# Replacements in a minibinder against a YciI family protein

The binder covered a surface of β-strands and neighboring loops on a YciI family protein from Alicyclobacillus. The target sequence may represent one domain of that protein.

Target: MKHVALLTEGTQPACEGIVEEHRKYLTELRLKGLLASSGPFQNVTGGLLIYNVADFDAALEIIRHDPIIESGCRHFELYTWANQD

Starting binder, 93 residues: SAEEEELEPESPREIAEVDRLVRRAVREGDVPPFSFSMLSPSSRLLLRQIVRRQRRRAGLGGGEDENAPISPQLLAAVAALLAYIAREAAKRQ

This is the structural model for those sequences.
């Protein structure tokens, strides 16, 4: 079971330092085995994150504590994915 | 909310829409060759849910799939997801 976060442009205009905090947060998740994939989009603001968690509420807790979400620099949509690929 | 989206069967229009997005993402994205038929049922469901929500947020309603424009954000999301699926498939080879 995985959960997919689609990040889109938020309302906060000053985000340069927050992106670095976001990257540190993602590194911590990856070290804990909670992050299957991350990547910014190439031509638009935003990105895709894929979490290794079984529970939607666990994924929601993770993304709500992401500095890039807490700051308002990005909004998110969260999807459950029972991937077998 | 998202809890009910996995219950509906795919419509022919939704299948065609996802197929077009996959083909465009492969053509325009940095994604290995991919076709809709290579997607698992869960992956097709995920793509359908993303398309429906992105169209709803854009105010497009979601019923007029054939003529609706594809946003750069939707295309980027589809390309990123396909790239992930392709990488995971390659690990199994």
């Amino acid at each position: 079971m995985k959960h997919v976060a689609l990040l889109t442009e938020g309302t906060q205009p000053a985000c340069e330092g927050i992106v670095e905090e976001h990257r540190k947060y993602l590194t911590e998740l990856r070290l804990k085995g909670l992050l299957a994939s991350s990547g910014p989009f190439q031509n638009v603001t935003g990105g895709l994150l894929i979490y290794n968690v079984a529970d939607f509420d666990a994924a929601l807790e993770i993304i709500r504590h992401d500095p890039i979400i807490e700051s308002g620099c990005r909004h998110f949509e969260l999807y459950t994915w029972a991937n077998q690929d | 909310s998202a809890e009910e989206e996995e219950l509906e069967p795919e419509s022919p229009r939704e299948i065609a829409e996802v197929d077009r997005l996959v083909r465009r993402a492969v053509r325009e994205g940095d994604v290995p060759p991919f076709s809709f038929s290579m997607l698992s049922p869960s992956s097709r469901l995920l793509l359908r849910q993303i398309v429906r929500r992105q169209r709803r947020r854009a105010g497009l309603g979601g019923g007029e799939d054939e003529n609706a424009p594809i946003s750069p954000q939707l295309l980027a999301a589809v390309a990123a997801l396909l790239a992930y699926i392709a990488r995971e498939a390659a690990k199994r080879q």

Binder helix 3 lay along target Glu77, Tyr79 and Trp81, while helix 4 reached target Phe41, Val44, Leu48 and the other side of Trp81. All structures and outcomes here were computed by prediction, and none was measured in an assay. Each design was built on the running best and compared with it. Replacements always refer to the binder.

## Leucine 46 to glutamine, glutamine 73 to alanine

This variant was predicted to bind far less avidly than the running best, the starting design. Leu46 in helix 3 had rested against target Tyr79 and Trp81, and Gln73 in helix 4 against target Val44. No reliable pose emerged. A polar amide may have suited the aromatic patch poorly, though either replacement could have been responsible.

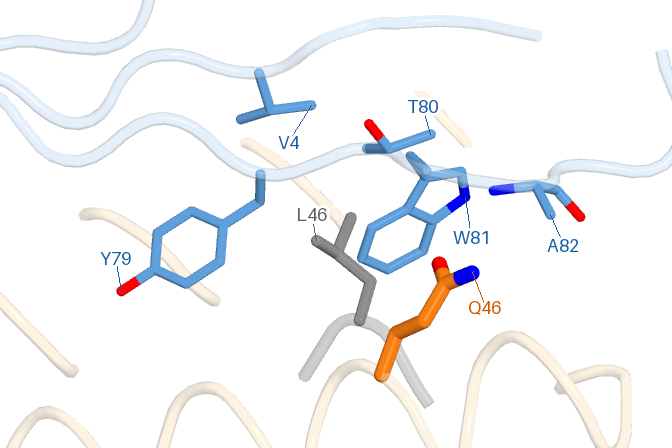
Leucine 46 to glutamine near target Tyr79 and Trp81, with the old side chain gray, the new one orange and target residues blue. In every panel, a dashed line is a polar contact in that particular model; the description keeps to bonds found in a majority of the models.

## Glutamine 54 to leucine, isoleucine 85 to valine

These replacements gave what was likely a much poorer binder. Gln54 in helix 3 had touched target Leu6, and Ile85 in helix 4 had met target Trp81 and Asp85. The complex could not be placed confidently. Shortening Ile85 may have left a gap, but the former contacts did not explain so large a decline.

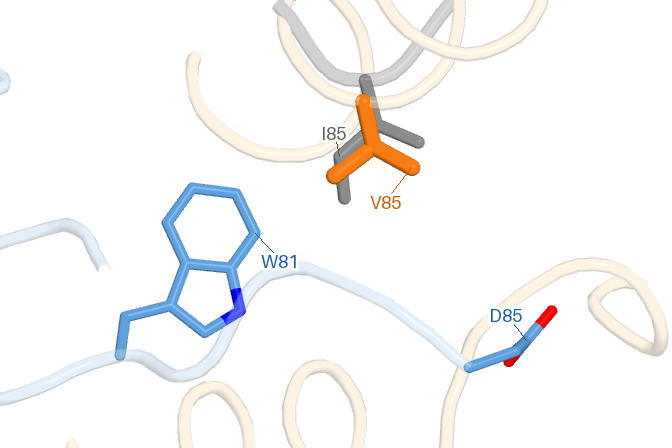
Isoleucine 85 to valine, with target Trp81 and Asp85.

## Arginine 53 to isoleucine, isoleucine 85 to tryptophan

The modelled grip of this variant loosened sharply. In helix 3, Ile53 still touched target Glu77 and Tyr79 but could not form arginine's salt bridge to Glu77. Trp85 kept contact with target Trp81 only, while binder Leu81 moved from that ring to target Leu48. Lost polar bonding and crowding were both plausible causes.

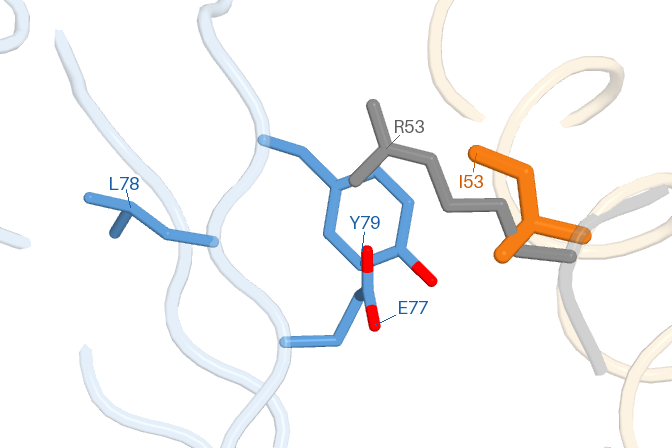
Arginine 53 to isoleucine, with target Glu77, Leu78 and Tyr79.

## Leucine 39 to alanine, arginine 57 to histidine

This pair did essentially nothing to predicted binding. Loop residue Leu39 had only grazed target Asp85, and alanine made no steady contact. In helix 3, His57 exchanged the salt bridge to target Glu77 for a hydrogen bond, suggesting that a full charge was unnecessary there.

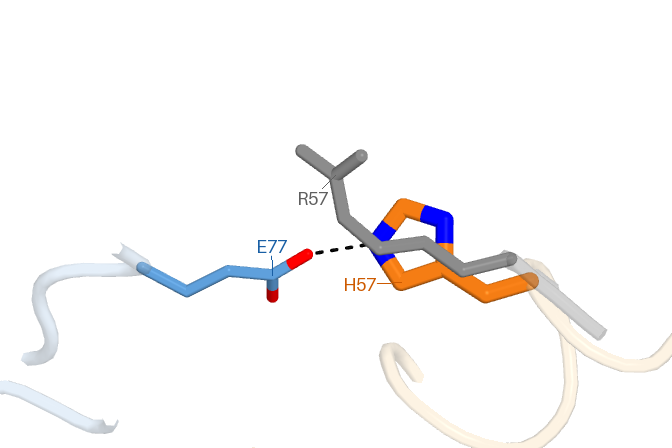
Arginine 57 to histidine, with target Glu77.

## Leucine 39 to alanine, arginine 53 to histidine

For this variant, predicted affinity stayed level. Ala39 again sat clear of the target. His53 lay against target Glu77 and Tyr79 and hydrogen-bonded to both, perhaps compensating for the lost salt bridge. Binder Ser43 gave up its hydrogen bond to target Trp81.

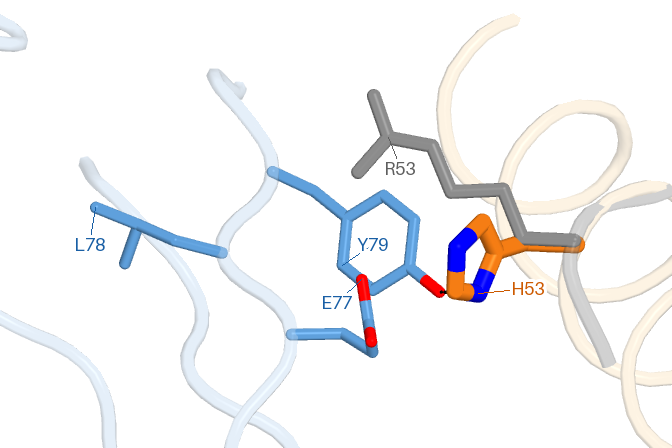
Arginine 53 to histidine, with target Glu77, Leu78 and Tyr79.

## Leucine 46 to tyrosine, arginine 53 to lysine

This variant was expected to bind far less avidly than the running best. Its pose was uncertain, so the fate of the helix 3 contacts with target Glu77, Tyr79 and Trp81 was unknown. Tyrosine may have been too bulky for leucine's place, and lysine, though positive, lacked arginine's flat bonding group.

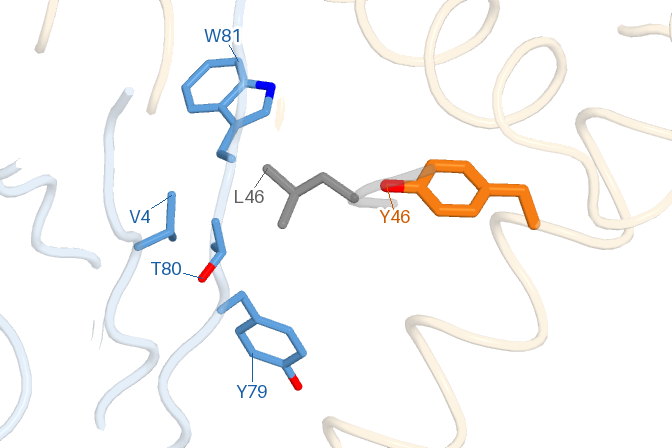
Leucine 46 to tyrosine, laid onto the earlier design's pose, with target Val4, Tyr79 and Trp81.

## Serine 40 to threonine, arginine 57 to phenylalanine

The resulting binder was likely on par with the running best. Loop residue Ser40 had hydrogen-bonded to target Asp85, and Arg57 had paired with target Glu77. Neither new residue held a steady contact, which suggested that these polar links were dispensable.

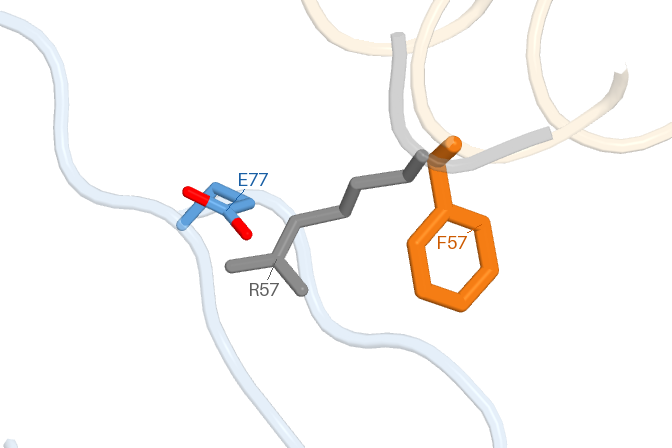
Arginine 57 to phenylalanine, with target Glu77.

## Phenylalanine 34 to methionine, serine 42 to glycine

The predicted grip tightened, and this design became the running best. Loop position 34 had no steady target contact before or after. In helix 3, Gly42 lost serine's hydrogen bond to the backbone of target Ala82 and only brushed Trp81 and Ala82. Binder Ser40 gained contact with target Gln84. Removing the side chain may have let the neighboring loop settle, but neither replacement was tested alone.

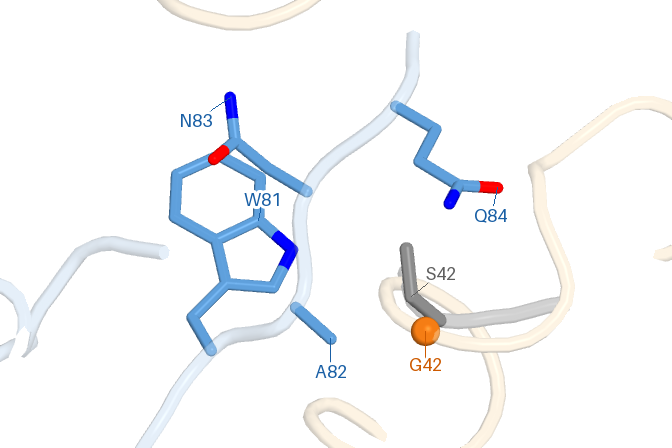
Serine 42 to glycine, with target Trp81, Ala82, Asn83 and Gln84.

## Leucine 46 to arginine, isoleucine 85 to glycine

These replacements greatly reduced predicted binding. Both original side chains had pressed against target Trp81, and no dependable pose remained. Arginine brought charge to an aromatic patch, while glycine removed a hydrophobic side chain and may have weakened helix 4.

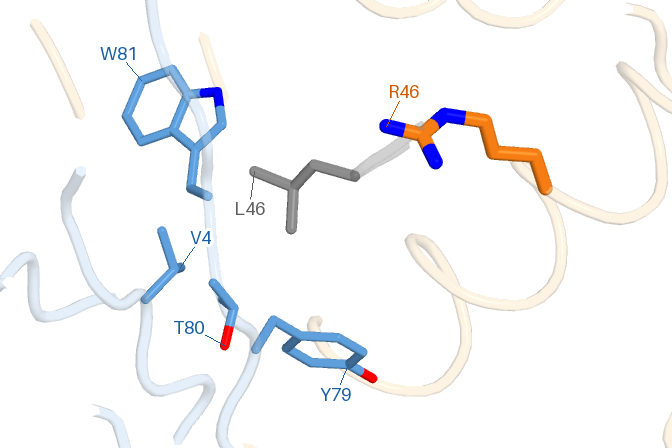
Leucine 46 to arginine, laid onto the earlier design's pose, with target Val4, Tyr79 and Trp81.

## Proline 72 to aspartate, leucine 81 to glycine

For this helix 4 variant, predicted affinity fell steeply. Pro72 had scarcely reached target Val44, whereas Leu81 had leaned on target Trp81. The pose was unresolved, but losing leucine's hydrophobic bulk seemed the likelier cause.

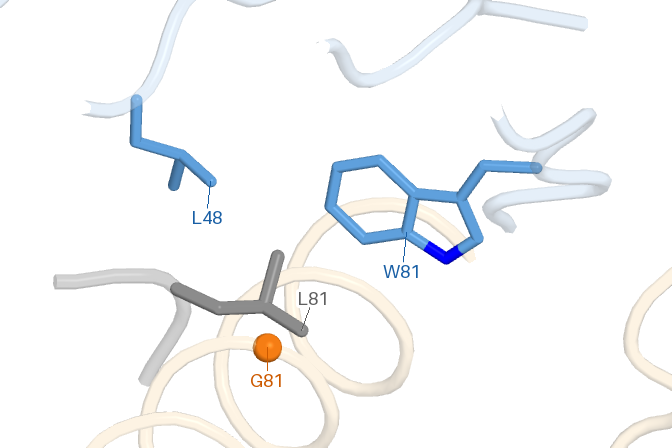
Leucine 81 to glycine, laid onto the earlier design's pose, with target Leu48 and Trp81.

## Arginine 53 to lysine, leucine 81 to proline

This variant was likely to bind far less avidly than the running best. Arg53 had lain against target Glu77 and Tyr79, and Leu81 against target Trp81, but the variant gave no trustworthy pose. Proline, lacking a backbone amide hydrogen, may have disrupted helix 4.

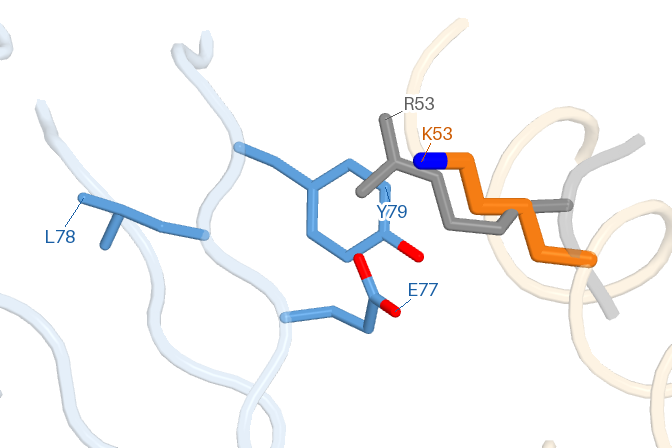
Arginine 53 to lysine, with target Glu77, Leu78 and Tyr79.

## Alanine 76 to valine, arginine 87 to asparagine

These helix 4 replacements left the binder likely on par with the running best. Val76 kept alanine's contact with target Phe41 and added Val44, while Asn87 lost a faint contact with target Ser37. Binder Ile50 and Ala77 also reached target Leu6 and Phe41, respectively, but the extra packing brought no net predicted gain.

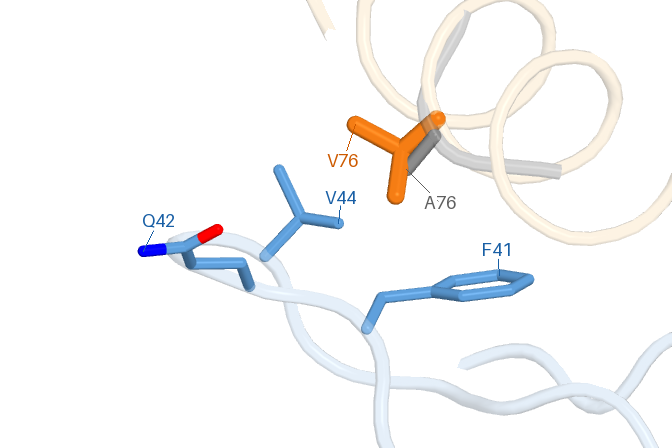
Alanine 76 to valine, with target Phe41, Gln42 and Val44.

## Arginine 53 to lysine, leucine 81 to lysine

The modelled grip loosened greatly, and the pose shifted. Lys53 stayed on target Tyr79 but left Glu77 and hydrogen-bonded to the Leu78 backbone. Lys81 lay against target Leu48 instead of Trp81, and binder Ser43 lost its bond to Trp81. Charge was probably unwelcome at position 81, although Lys53 appeared only in poorly predicted designs and may have contributed.

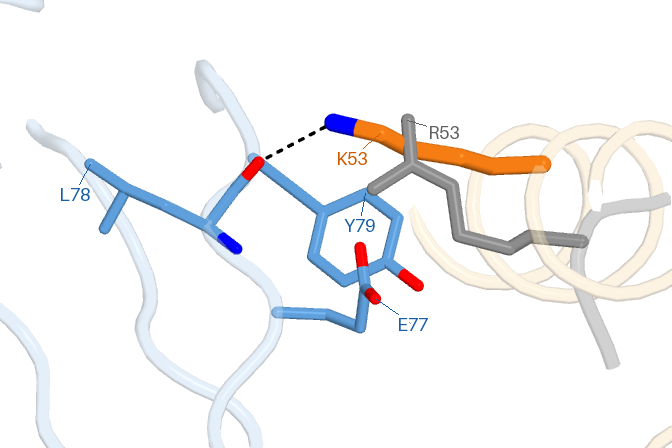
Arginine 53 to lysine, with target Glu77, Leu78 and Tyr79.

## Isoleucine 50 to leucine, proline 72 to valine

This pair sharply reduced predicted binding. Leu50 in helix 3 still met target Tyr79, and Val72 touched target Val44 more firmly than proline had. However, the pose shifted, with binder Glu6 and Leu7 reaching target Arg30 and Ser38. Binder Ala80 lost target Leu48, and binder Tyr84 lost target Ala36. The local contacts did not explain the movement.

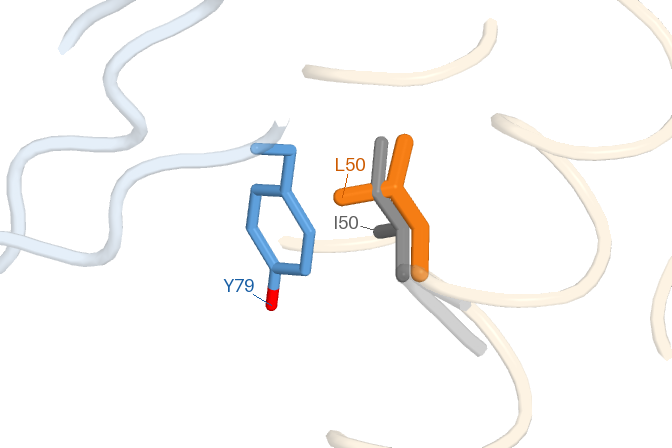
Isoleucine 50 to leucine, with target Tyr79.

## Arginine 13 to alanine, glycine 29 to alanine

For this variant, predicted affinity rose, making it the running best. Both positions lay in helix 2 and had no steady target contact before or after, so contacts offered no explanation. Alanine favors helices, especially compared with glycine, and may have steadied the fold.

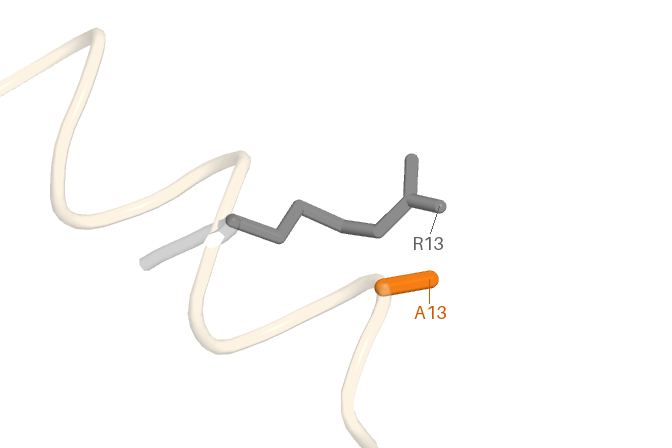
Arginine 13 to alanine, with the old binder laid onto the new pose and no target residue close enough to draw.

## Leucine 39 to serine, serine 43 to lysine

This variant was predicted to bind far less avidly than the running best. Ser39 lost a marginal contact with target Asp85. In helix 3, Lys43 formed a salt bridge to that aspartate and lay against target Trp81, replacing serine's hydrogen bonds to both. Since alanine had been tolerated at 39, the long lysine was the likelier cause despite its complementary charge.

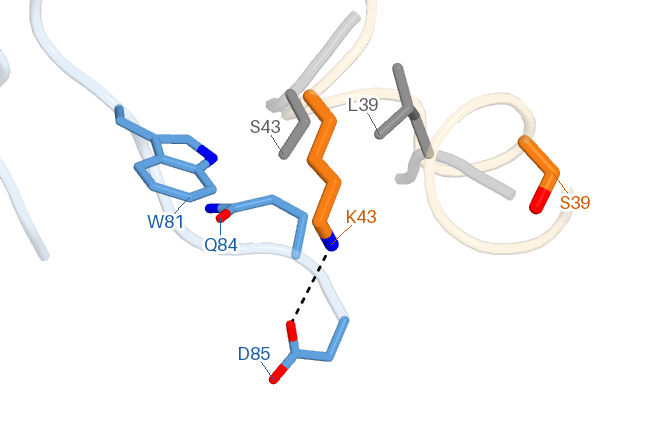
Serine 43 to lysine and leucine 39 to serine, with target Trp81, Gln84 and Asp85.

## Glutamate 17 to tyrosine, glutamine 73 to leucine

These replacements gave a likely better binder, which became the running best. Position 17 in helix 2 remained without steady target contact. Leu73 packed against target Thr8 and Phe41, whereas glutamine had met Val44. Binder Gln54 gained contact with target Leu6 as binder Ala77 lost it, and binder Tyr84 reached target Lys2. Leucine plausibly suited the phenylalanine ring, though Tyr17 may also have helped.

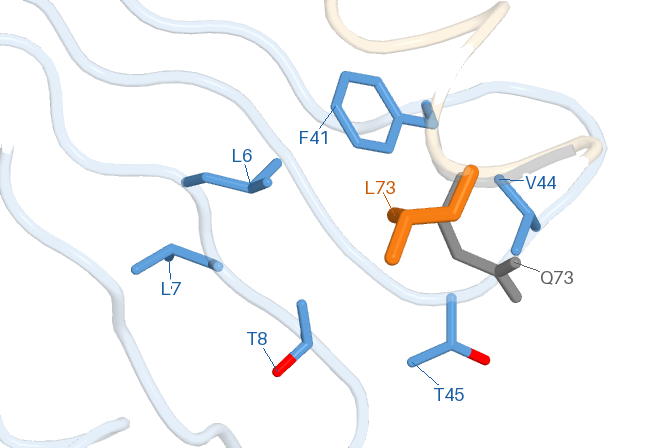
Glutamine 73 to leucine, with target Leu6, Thr8, Phe41 and Val44.

## Proline 41 to glutamate, leucine 81 to isoleucine

The predicted grip neither tightened nor loosened. Glu41 in helix 3 lost proline's slight contact with target Gln84. Ile81 retained target Trp81 and added Leu48. Unlike glycine, proline and lysine, it preserved a hydrophobic side chain of leucine's size, which probably explained the tolerance.

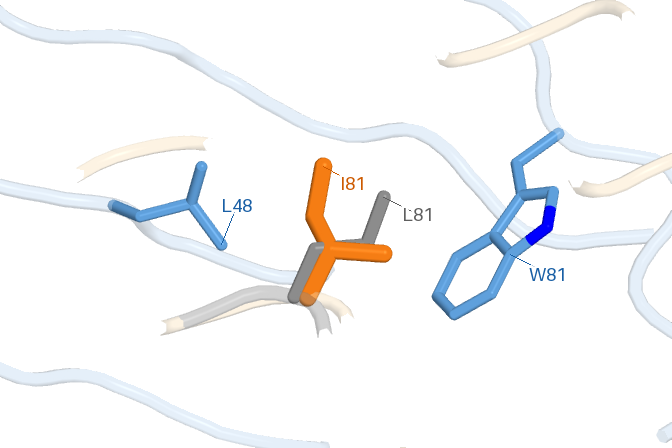
Leucine 81 to isoleucine, with target Leu48 and Trp81.

## Glycine 42 to serine, serine 43 to aspartate

This pair did essentially nothing to predicted binding. Ser42 restored the hydrogen bond to the backbone of target Ala82, while binder Ser40 lost its contact with target Gln84 and its backbone bond to Asp85. Asp43 no longer bonded to target Asp85 but kept the hydrogen bond to Trp81, suggesting that the tryptophan was the more important partner.

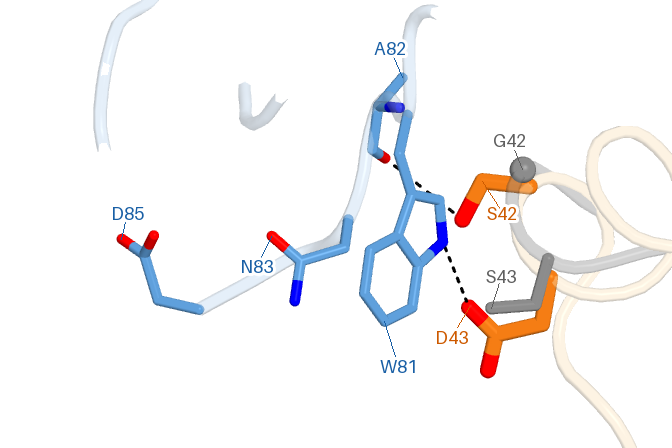
Serine 43 to aspartate and glycine 42 to serine, with target Trp81, Ala82, Asn83 and Asp85.

## The final design and what the predictions favored

The overall best was the design that introduced Tyr17 and Leu73, carrying forward Ala13, Ala29, Met34 and Gly42. It had a confidently modelled interface and was predicted to bind far better than the starting design.

Final binder: SAEEEELEPESPAEIAYVDRLVRRAVREADVPPMSFSMLSPGSRLLLRQIVRRQRRRAGLGGGEDENAPISPLLLAAVAALLAYIAREAAKRQ

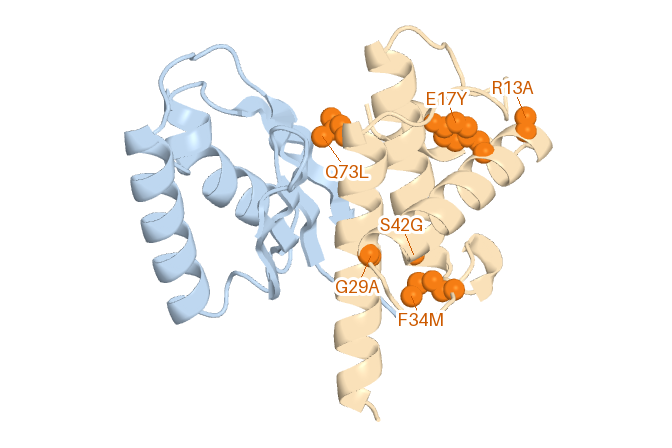
The whole final complex, with the target pale blue, the binder pale orange and side chains that differ from the start as orange spheres.

The predictions favored a hydrophobic seat for target Tyr79 and Trp81, formed by binder Leu46, Ile50, Leu81 and Ile85. Isoleucine also served at 81. Binder Tyr84, never varied, spanned target Lys2, Ala36, Ser37, Ile50 and Trp81. Leucine at binder position 73 appeared to suit target Thr8 and Phe41.

Among polar positions, the predictions favored a short residue at 43 that could hydrogen-bond to target Trp81, and arginine or histidine at 53. Positions 39, 40 and 57 were more permissive, and helix-favoring alanines away from the interface accompanied a predicted gain.

Because replacements came in pairs, individual causes remained inferences. The predictions argued against lysine at 43 or 53, against glycine, proline or charge in the hydrophobic seat, and against changing the size of the side chains packed around target Trp81.